The target is the small subunit of 3-isopropylmalate dehydratase from Eubacteriales, an enzyme of leucine biosynthesis. Its binding site combines helices and loops, and the design facing it is a 92-residue helical minibinder.

Target sequence: MFASSCCCQCGKGVYNKSGGTRAMKIWCFGNYVDTDAILPAKYLNNNDPEFYSKHCLEQLNINFAKEVKKGDIVLGGEFFGYGSSRESAPYAIKYLGVEAIFARSFSRIFFRNSINIGLPVIDVNQEEYEFLLGADNVWFSRDYETVHAANQGSTLLIKTKFPVFIKEILAHGGLLKSYGGMSI

Starting binder sequence: MSEEERAEKTANFIMFVINNPLINAFLFVEDKEKFKKLEKRAKEKMKKIKDNKKKYEDKKEKIKKLYEEMNKIGDDDIEKQLEYFNKILDLI

This is the structural model for those sequences.
């Protein structure tokens, strides 16, 4: 049982474990979070991410965009990011400072669009998902090979299963940043 | 734009055109050995481009056309996408 005041358990503190991340919060969303739930089409008339990111995931948690901080984690269930191809959906999440998304599964288009912009997206099995629901800290190895999750002294090691070229893309801030010229 | 800037932009475009379909291959190709062979081939071709960026400037328009045709193929037909991807790699 966690004593945190958050809707999900979140890490508190300024230190990291073995070169991990600073304190963070895990924002939990259920199954079937589609691209409209992430970023409704009505906000895409203005393509300024400063504008549309304020509405990110607002239908599922009105406080998410207001309270999310750099380094926070999103946790989803099955089929995170399904529906229409919408590059601004993963971009809104990244723009708010989310470090990574973990989910039981992703739509493949959402996965690709996230890698393109340098947002790590990690498939997790049921055991890993359940551990992350209660985790108070999450951090990547420097090579993006593994993720460490901690819950009050218990730890779990999650393999990202990224091939080498994806790890290199993520290390350089995304495919578009690596090879897309001046920027998007 | 200088000759060097043009060669750099063309090289970056071709590098993007190689890596983006490779992400799709990772996601949709079930045969791990087939994916590993494709990844190795793509890595070798990317090294060729980095080693001589000007050599591939005259290939830009043909690569662009093949990439545009590949993008018309839905993600549900990865084998057809890979046919175009292999044609792109053949130009390098």
């Amino acid at each position: 049982m966690f004593a945190s005041s958050c809707c999900c358990q979140c890490g508190k503190g300024v230190y990291n474990k073995s070169g991990g991340t600073r304190a963070m919060k895990i924002w939990c969303f259920g199954n079937y979070v589609d691209t409209d739930a992430i970023l409704p089409a009505k906000y895409l008339n203005n393509n300024d991410p400063e504008f549309y990111s304020k509405h990110c995931l607002e239908q599922l948690n009105i406080n998410f965009a207001k309270e999310v901080k750099k380094g926070d984690i999103v946790l989803g269930g099955e089929f995170f990011g399904y529906g229409s191809s919408r590059e601004s959906a993963p971009y809104a999440i990244k723009y708010l400072g989310v470090e990574a998304i973990f989910a039981r599964s992703f739509s493949r288009i959402f996965f690709r669009n996230s890698i393109n912009i340098g947002l790590p997206v990690i498939d997790v099995n049921q055991e890993e998902y359940e551990f992350l629901l209660g985790a108070d800290n999450v951090w990547f190895s420097r090579d993006y090979e593994t993720v460490h999750a901690a819950n009050q002294g218990s730890t779990l090691l999650i393999k990202t299963k990224f091939p080498v070229f994806i790890k290199e893309i993520l290390a350089h801030g995304g495919l578009l940043k690596s090879y897309g010229g001046m920027s998007i | 734009m200088s000759e060097e800037e043009r060669a750099e932009k063309t090289a970056n475009f071709i590098m993007f055109v190689i890596n983006n379909p490779l992400i799709n291959a990772f996601l949709f190709v079930e045969d791990k050995e087939k994916f590993k062979k494709l990844e190795k081939r793509a890595k070798e071709k990317m090294k060729k481009i980095k080693d001589n960026k000007k050599k591939y400037e005259d290939k830009k328009e043909k690569i662009k056309k093949l990439y545009e045709e590949m993008n018309k193929i839905g993600d549900d037909d990865i084998e057809k996408q890979l046919e175009y991807f292999n044609k792109i790699l053949d130009l390098i």

The site includes the target's positively charged Arg108 and Arg112 and its hydrophobic Phe111, Pro163, Phe165, Leu175 and Tyr179. The binder meets them mainly through its first helix. Every structure and outcome here is computed, not measured. Each mutant alters the incumbent, the best binder so far, beginning with the starting design.

## Mutant 1

Problem: With asparagine 24 to phenylalanine and leucine 27 to isoleucine, is the mutant predicted to bind more strongly than the incumbent?

Solution: No, far more weakly. The binder's Asn24 hydrogen-bonds to the target's Arg112, which phenylalanine only grazes. Ile27 still lies against the target's Arg108 and Phe111, but without the backbone hydrogen bond to Arg108. The binder's Asp75 also loses its salt bridge to Arg112. Leaving these arginines short of polar partners is a plausible cost.

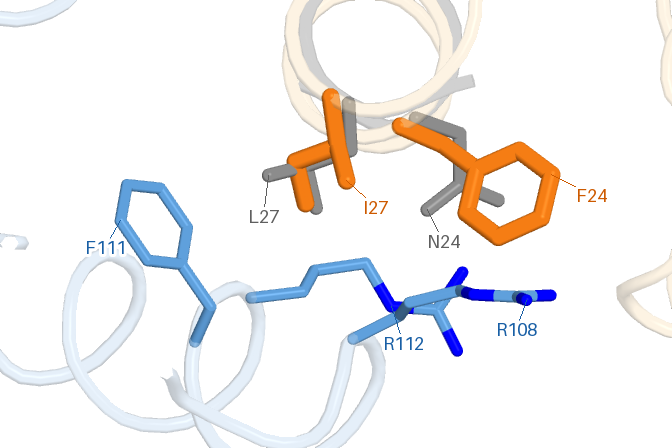
Asparagine 24 to phenylalanine and leucine 27 to isoleucine near the target's Arg108, Phe111 and Arg112, with old side chains gray, new ones orange and target residues blue. These views use one predicted model apiece and draw its polar contacts as dashes; the text counts only contacts that most of the models share.

## Mutant 2

Problem: What is the predicted verdict on asparagine 20 to aspartate with leucine 22 to isoleucine: tighter, looser or the same?

Solution: Much looser. Asp20 gains a salt bridge to the target's Arg112, and Ile22 keeps leucine's contact with Phe165. However, the binder's Ile23 and Phe26 both leave that target ring. Isoleucine branches close to the backbone and may disturb the neighboring packing.

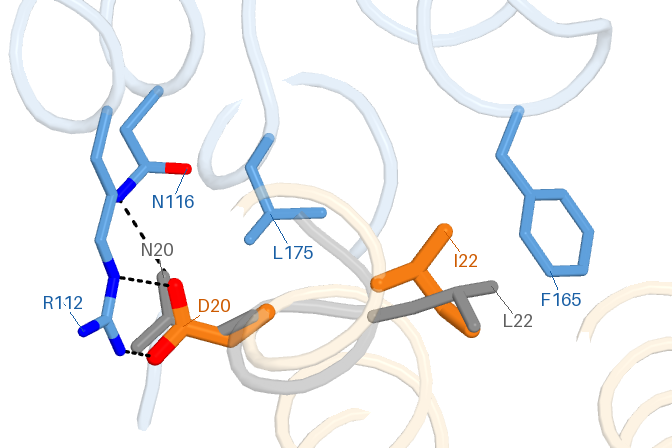
Asparagine 20 to aspartate and leucine 22 to isoleucine near the target's Arg112, Phe165 and Leu175.

## Mutant 3

Problem: How is a mutant with asparagine 12 to leucine and leucine 27 to tyrosine expected to fare against the incumbent?

Solution: It fares worse. Leu12 adds the target's Ile184 to its Tyr179 contact. Tyr27 hydrogen-bonds to the target's Asp123 and Phe106 backbone but gives up Arg108. The binder shifts, and its Asn24 loses the hydrogen bond to Arg112, so the new contacts may come at the expense of overall fit.

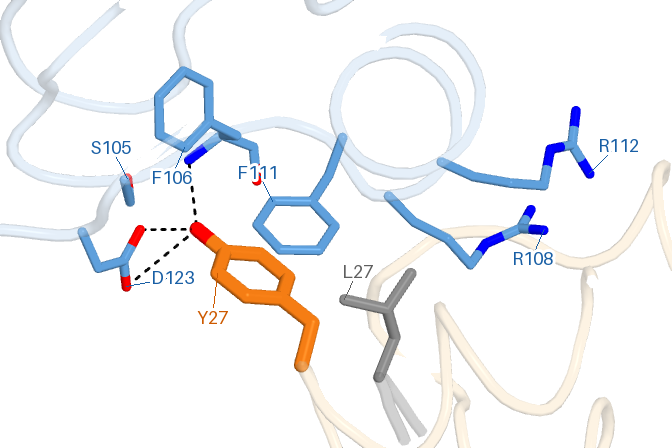
Leucine 27 to tyrosine near the target's Phe106, Phe111 and Asp123.

## Mutant 4

Problem: Do asparagine 24 to glutamate and lysine 43 to valine make a stronger predicted binder?

Solution: Yes, stronger, and both mutations are carried forward. Position 24 trades its hydrogen bond with the target's Arg112 for a salt bridge with Arg108. Val43, on the second helix, brushes the target's Phe165, where lysine has no lasting contact. Charge pairing is an appealing explanation, but the binder also repositions, so the credit cannot be assigned.

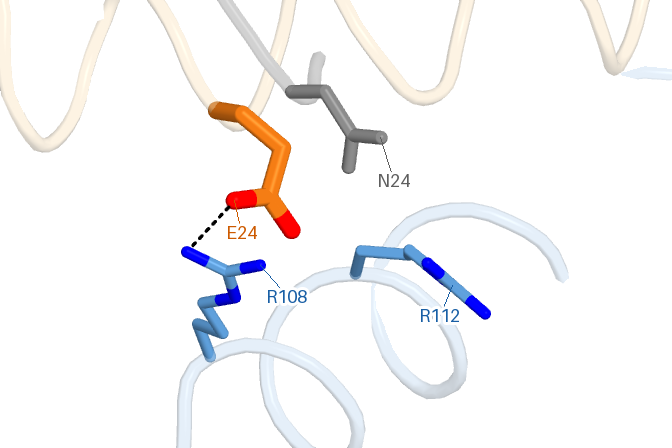
Asparagine 24 to glutamate near the target's Arg108 and Arg112.

## Mutant 5

Problem: Is binding predicted to be tighter, looser or the same after methionine 15 to leucine and phenylalanine 16 to histidine?

Solution: Tighter, and this mutant becomes the incumbent. Leu15 rests on the target's Tyr179 just as methionine does. His16, smaller and more polar than phenylalanine, keeps the target's Leu175 and Leu176 while releasing Asn116 and Ile184. The contacts alone do not explain the gain.

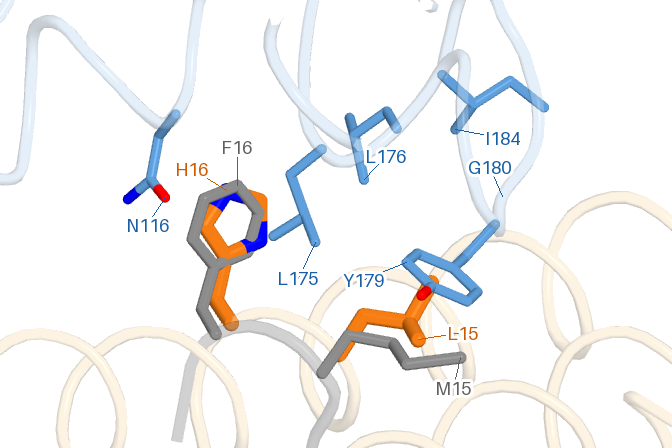
Methionine 15 to leucine and phenylalanine 16 to histidine near the target's Leu175, Leu176 and Tyr179.

## Mutant 6

Problem: How do leucine 22 to methionine and phenylalanine 28 to histidine fare in the prediction?

Solution: Far worse. Met22 stays on the target's Phe165, and His28 retains phenylalanine's contact with Arg108 while adding a hydrogen bond to it. Nothing in these contacts accounts for the drop.

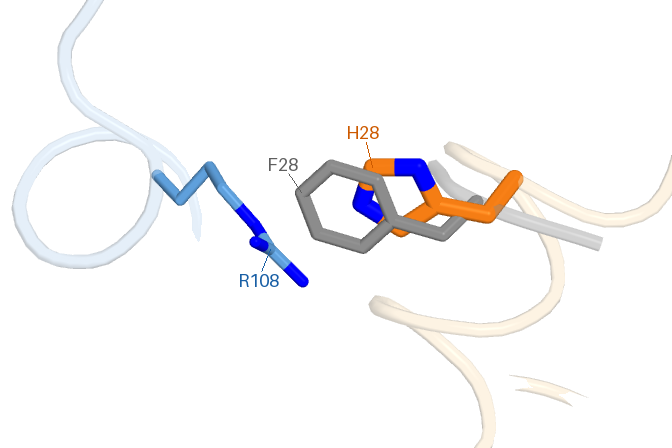
Phenylalanine 28 to histidine beside the target's Arg108.

## Mutant 7

Problem: Is the mutant with asparagine 20 to aspartate and aspartate 75 to lysine expected to outbind the incumbent?

Solution: No, it is about equivalent, and the incumbent stays. Like asparagine, Asp20 touches the target's Arg112 and hydrogen-bonds to Asn116. Lys75, in a binder loop, still touches the target's Arg108 but cannot form aspartate's salt bridge, which therefore looks dispensable. The result also casts suspicion on Ile22 in mutant 2, although the background differs.

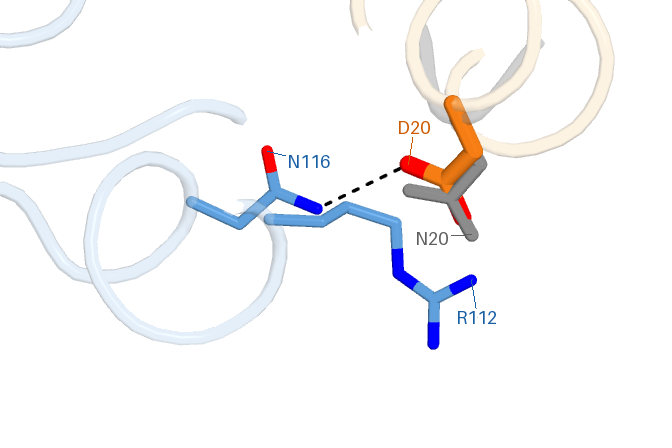
Asparagine 20 to aspartate near the target's Arg112 and Asn116.

## Mutant 8

Problem: What is the computed verdict on phenylalanine 26 to isoleucine with phenylalanine 35 to valine?

Solution: Much looser, with no reliable placement of the binder. In the incumbent, Phe26 covers the target's Phe111, Pro163 and Ile166, while Phe35 covers Pro163 and Phe165. Smaller branched side chains probably cannot fill this hydrophobic patch, though that is an inference without a trustworthy structure.

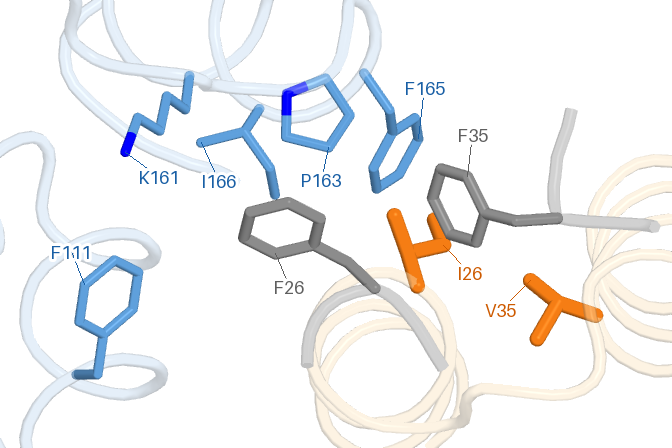
Phenylalanine 26 to isoleucine and phenylalanine 35 to valine near the target's Phe111, Pro163, Phe165 and Ile166.

## Mutant 9

Problem: How are leucine 15 to methionine and phenylalanine 26 to serine predicted to fare?

Solution: Worse. Met15 keeps the target's Tyr179 and adds Leu175. Ser26 touches only the target's Pro163, abandoning Phe111 and Ile166. Losing the ring is a likely cause, consistent with mutant 8, but undoing the earlier mutation at position 15 may contribute.

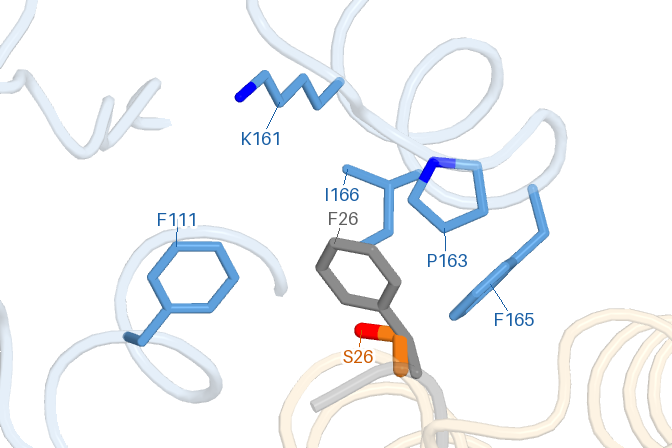
Phenylalanine 26 to serine near the target's Phe111, Pro163 and Ile166.

## Mutant 10

Problem: Do glutamate 8 to glutamine and asparagine 19 to serine strengthen predicted binding?

Solution: Yes, and both pass into the new incumbent. Gln8 exchanges packing against the target's Gly181 and Ile184 for a hydrogen bond to the Gly180 backbone. Ser19 preserves asparagine's hydrogen bond to the target's Asn116 and its contact with Leu175. Meanwhile the binder's Glu24 reaches Arg112, and its Phe26 reaches Lys161 and Phe162. The smaller serine may let the helix settle closer, though glutamine could matter as much.

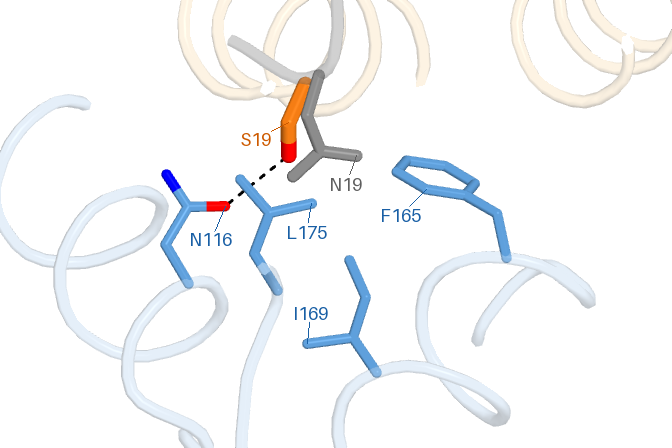
Asparagine 19 to serine near the target's Asn116 and Leu175.

## Mutant 11

Problem: Tighter, looser or the same: what is predicted for leucine 15 to asparagine with leucine 27 to tyrosine?

Solution: Much looser. Asn15 hydrogen-bonds to the backbone of the target's Tyr179 but loses leucine's packing on that residue and Leu175. Tyr27 keeps the target's Phe111 and again bonds to Asp123. The new hydrogen bonds seem poor compensation for lost hydrophobic contact.

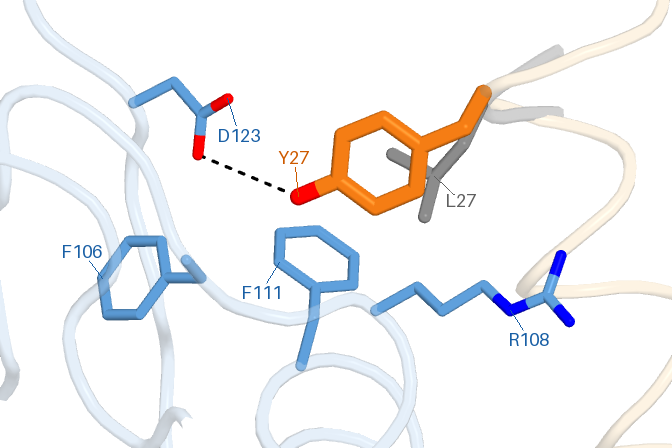
Leucine 27 to tyrosine near the target's Phe111 and Asp123.

## Mutant 12

Problem: How is the mutant with leucine 22 to aspartate and aspartate 75 to asparagine expected to fare?

Solution: Far worse, and its position on the target is uncertain. The incumbent's Leu22 lies on the target's Phe165, and its Asp75 pairs with Arg108. Because mutant 7 tolerates losing that salt bridge, a charge against the hydrophobic ring is the likelier problem.

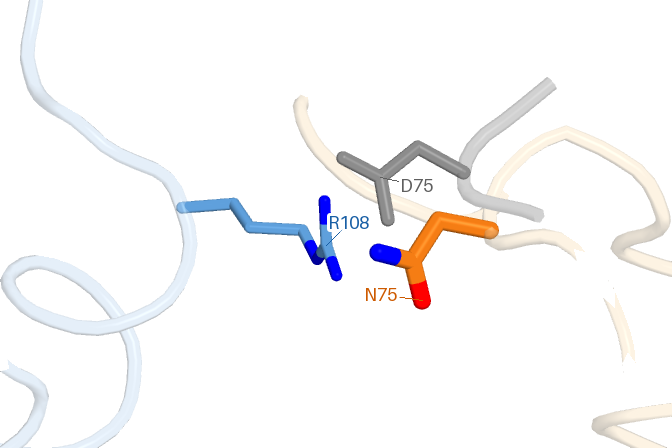
Aspartate 75 to asparagine beside the target's Arg108, with the mutant laid onto the earlier design's pose.

## Mutant 13

Problem: With asparagine 12 to serine and glutamate 24 to aspartate, is the mutant a stronger predicted binder?

Solution: No, about equivalent, so neither is kept. Ser12 maintains asparagine's contact with the target's Leu176. Asp24 no longer packs against the target's Arg112 but preserves glutamate's salt bridges to it and Arg108, suggesting that charge matters more than length here.

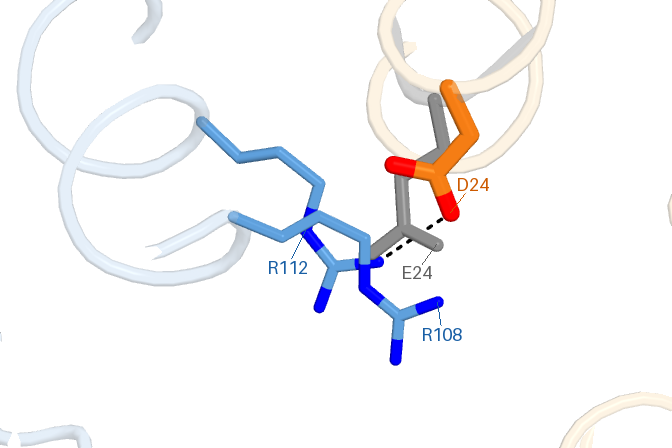
Glutamate 24 to aspartate near the target's Arg108 and Arg112.

## Mutant 14

Problem: What verdict does the prediction give on isoleucine 23 to valine with aspartate 75 to tyrosine?

Solution: About the same, leaving the incumbent in place. Val23 keeps isoleucine's contacts with the target's Phe111, Arg112, Ile115 and Phe165, and adds Ile166, so a smaller hydrophobic group seems sufficient. Tyr75 touches the target's Arg108 without the salt bridge, echoing mutant 7.

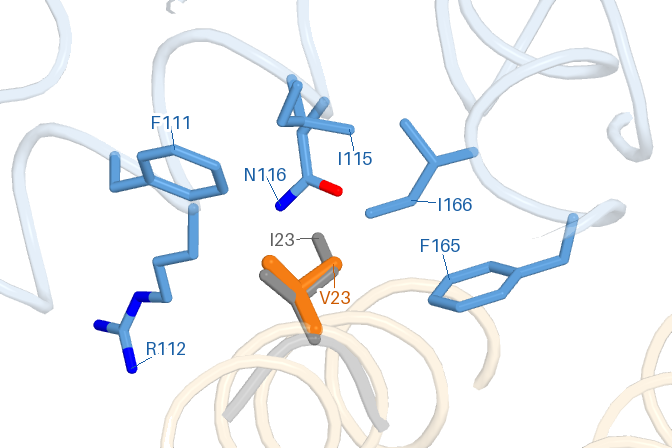
Isoleucine 23 to valine among the target's Phe111, Arg112, Ile115, Phe165 and Ile166.

## Mutant 15

Problem: How are serine 19 to proline and phenylalanine 28 to methionine predicted to fare?

Solution: Far worse. Pro19 still touches the target's Leu175 but loses the hydrogen bond to Asn116, and the binder's Gln8, Asn12 and Leu15 lose contacts too. Proline probably distorts the helix. Met28 stays against the target's Arg108, though losing the aromatic ring may also cost something.

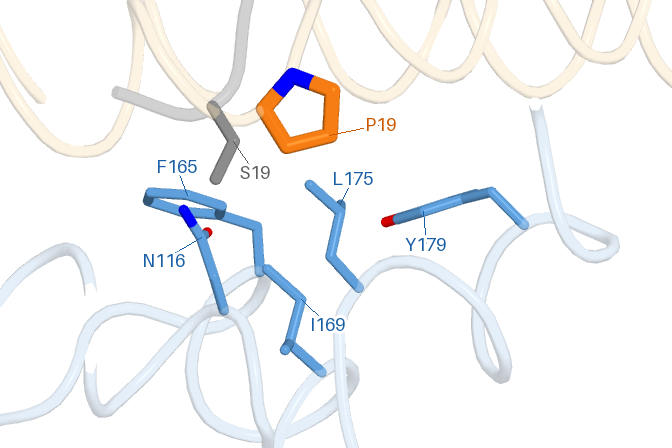
Serine 19 to proline near the target's Asn116 and Leu175.

## What this target wants

The overall best is mutant 10, which also inherits the mutations of mutants 4 and 5. It is predicted to bind far better than the starting design, with a confidently modelled interface.

Final binder sequence: MSEEERAQKTANFILHVISNPLIEAFLFVEDKEKFKKLEKRAVEKMKKIKDNKKKYEDKKEKIKKLYEEMNKIGDDDIEKQLEYFNKILDLI

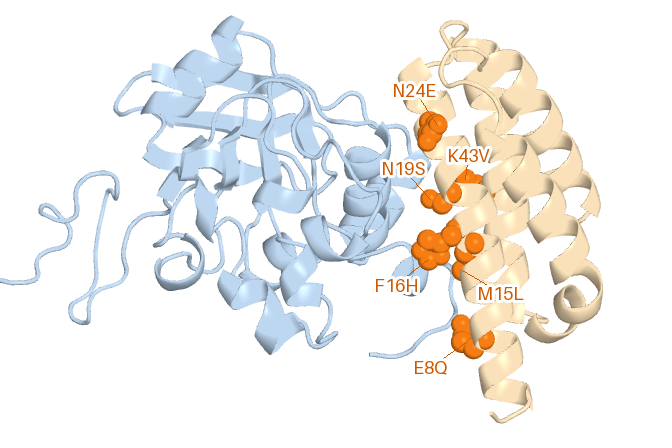
The final complex, with the target pale blue, the binder pale orange and side chains that differ from the start as orange spheres.

Because mutations come in pairs, individual preferences remain inferences. The predictions favor a hydrophobic core of binder residues Leu22, Phe26, Leu27 and Phe35, with isoleucine or valine at 23, against the target's Phe111, Pro163, Phe165 and Ile166. Beside it, they favor an acidic residue at binder position 24 and phenylalanine at 28, facing the target's arginines.

Further along the binder's helix, they favor Leu15 and His16 on the target's Leu175 region, a small hydrogen-bonding side chain at 19 for the target's Asn116, and Gln8 at the Gly180 backbone. Binder position 75 appears permissive.

The predictions disfavor shrinking the binder's Phe26, replacing its Leu22, Leu27 or Phe28, making position 15 polar, and putting proline at 19. An added hydrogen bond or salt bridge does not by itself signal better predicted binding.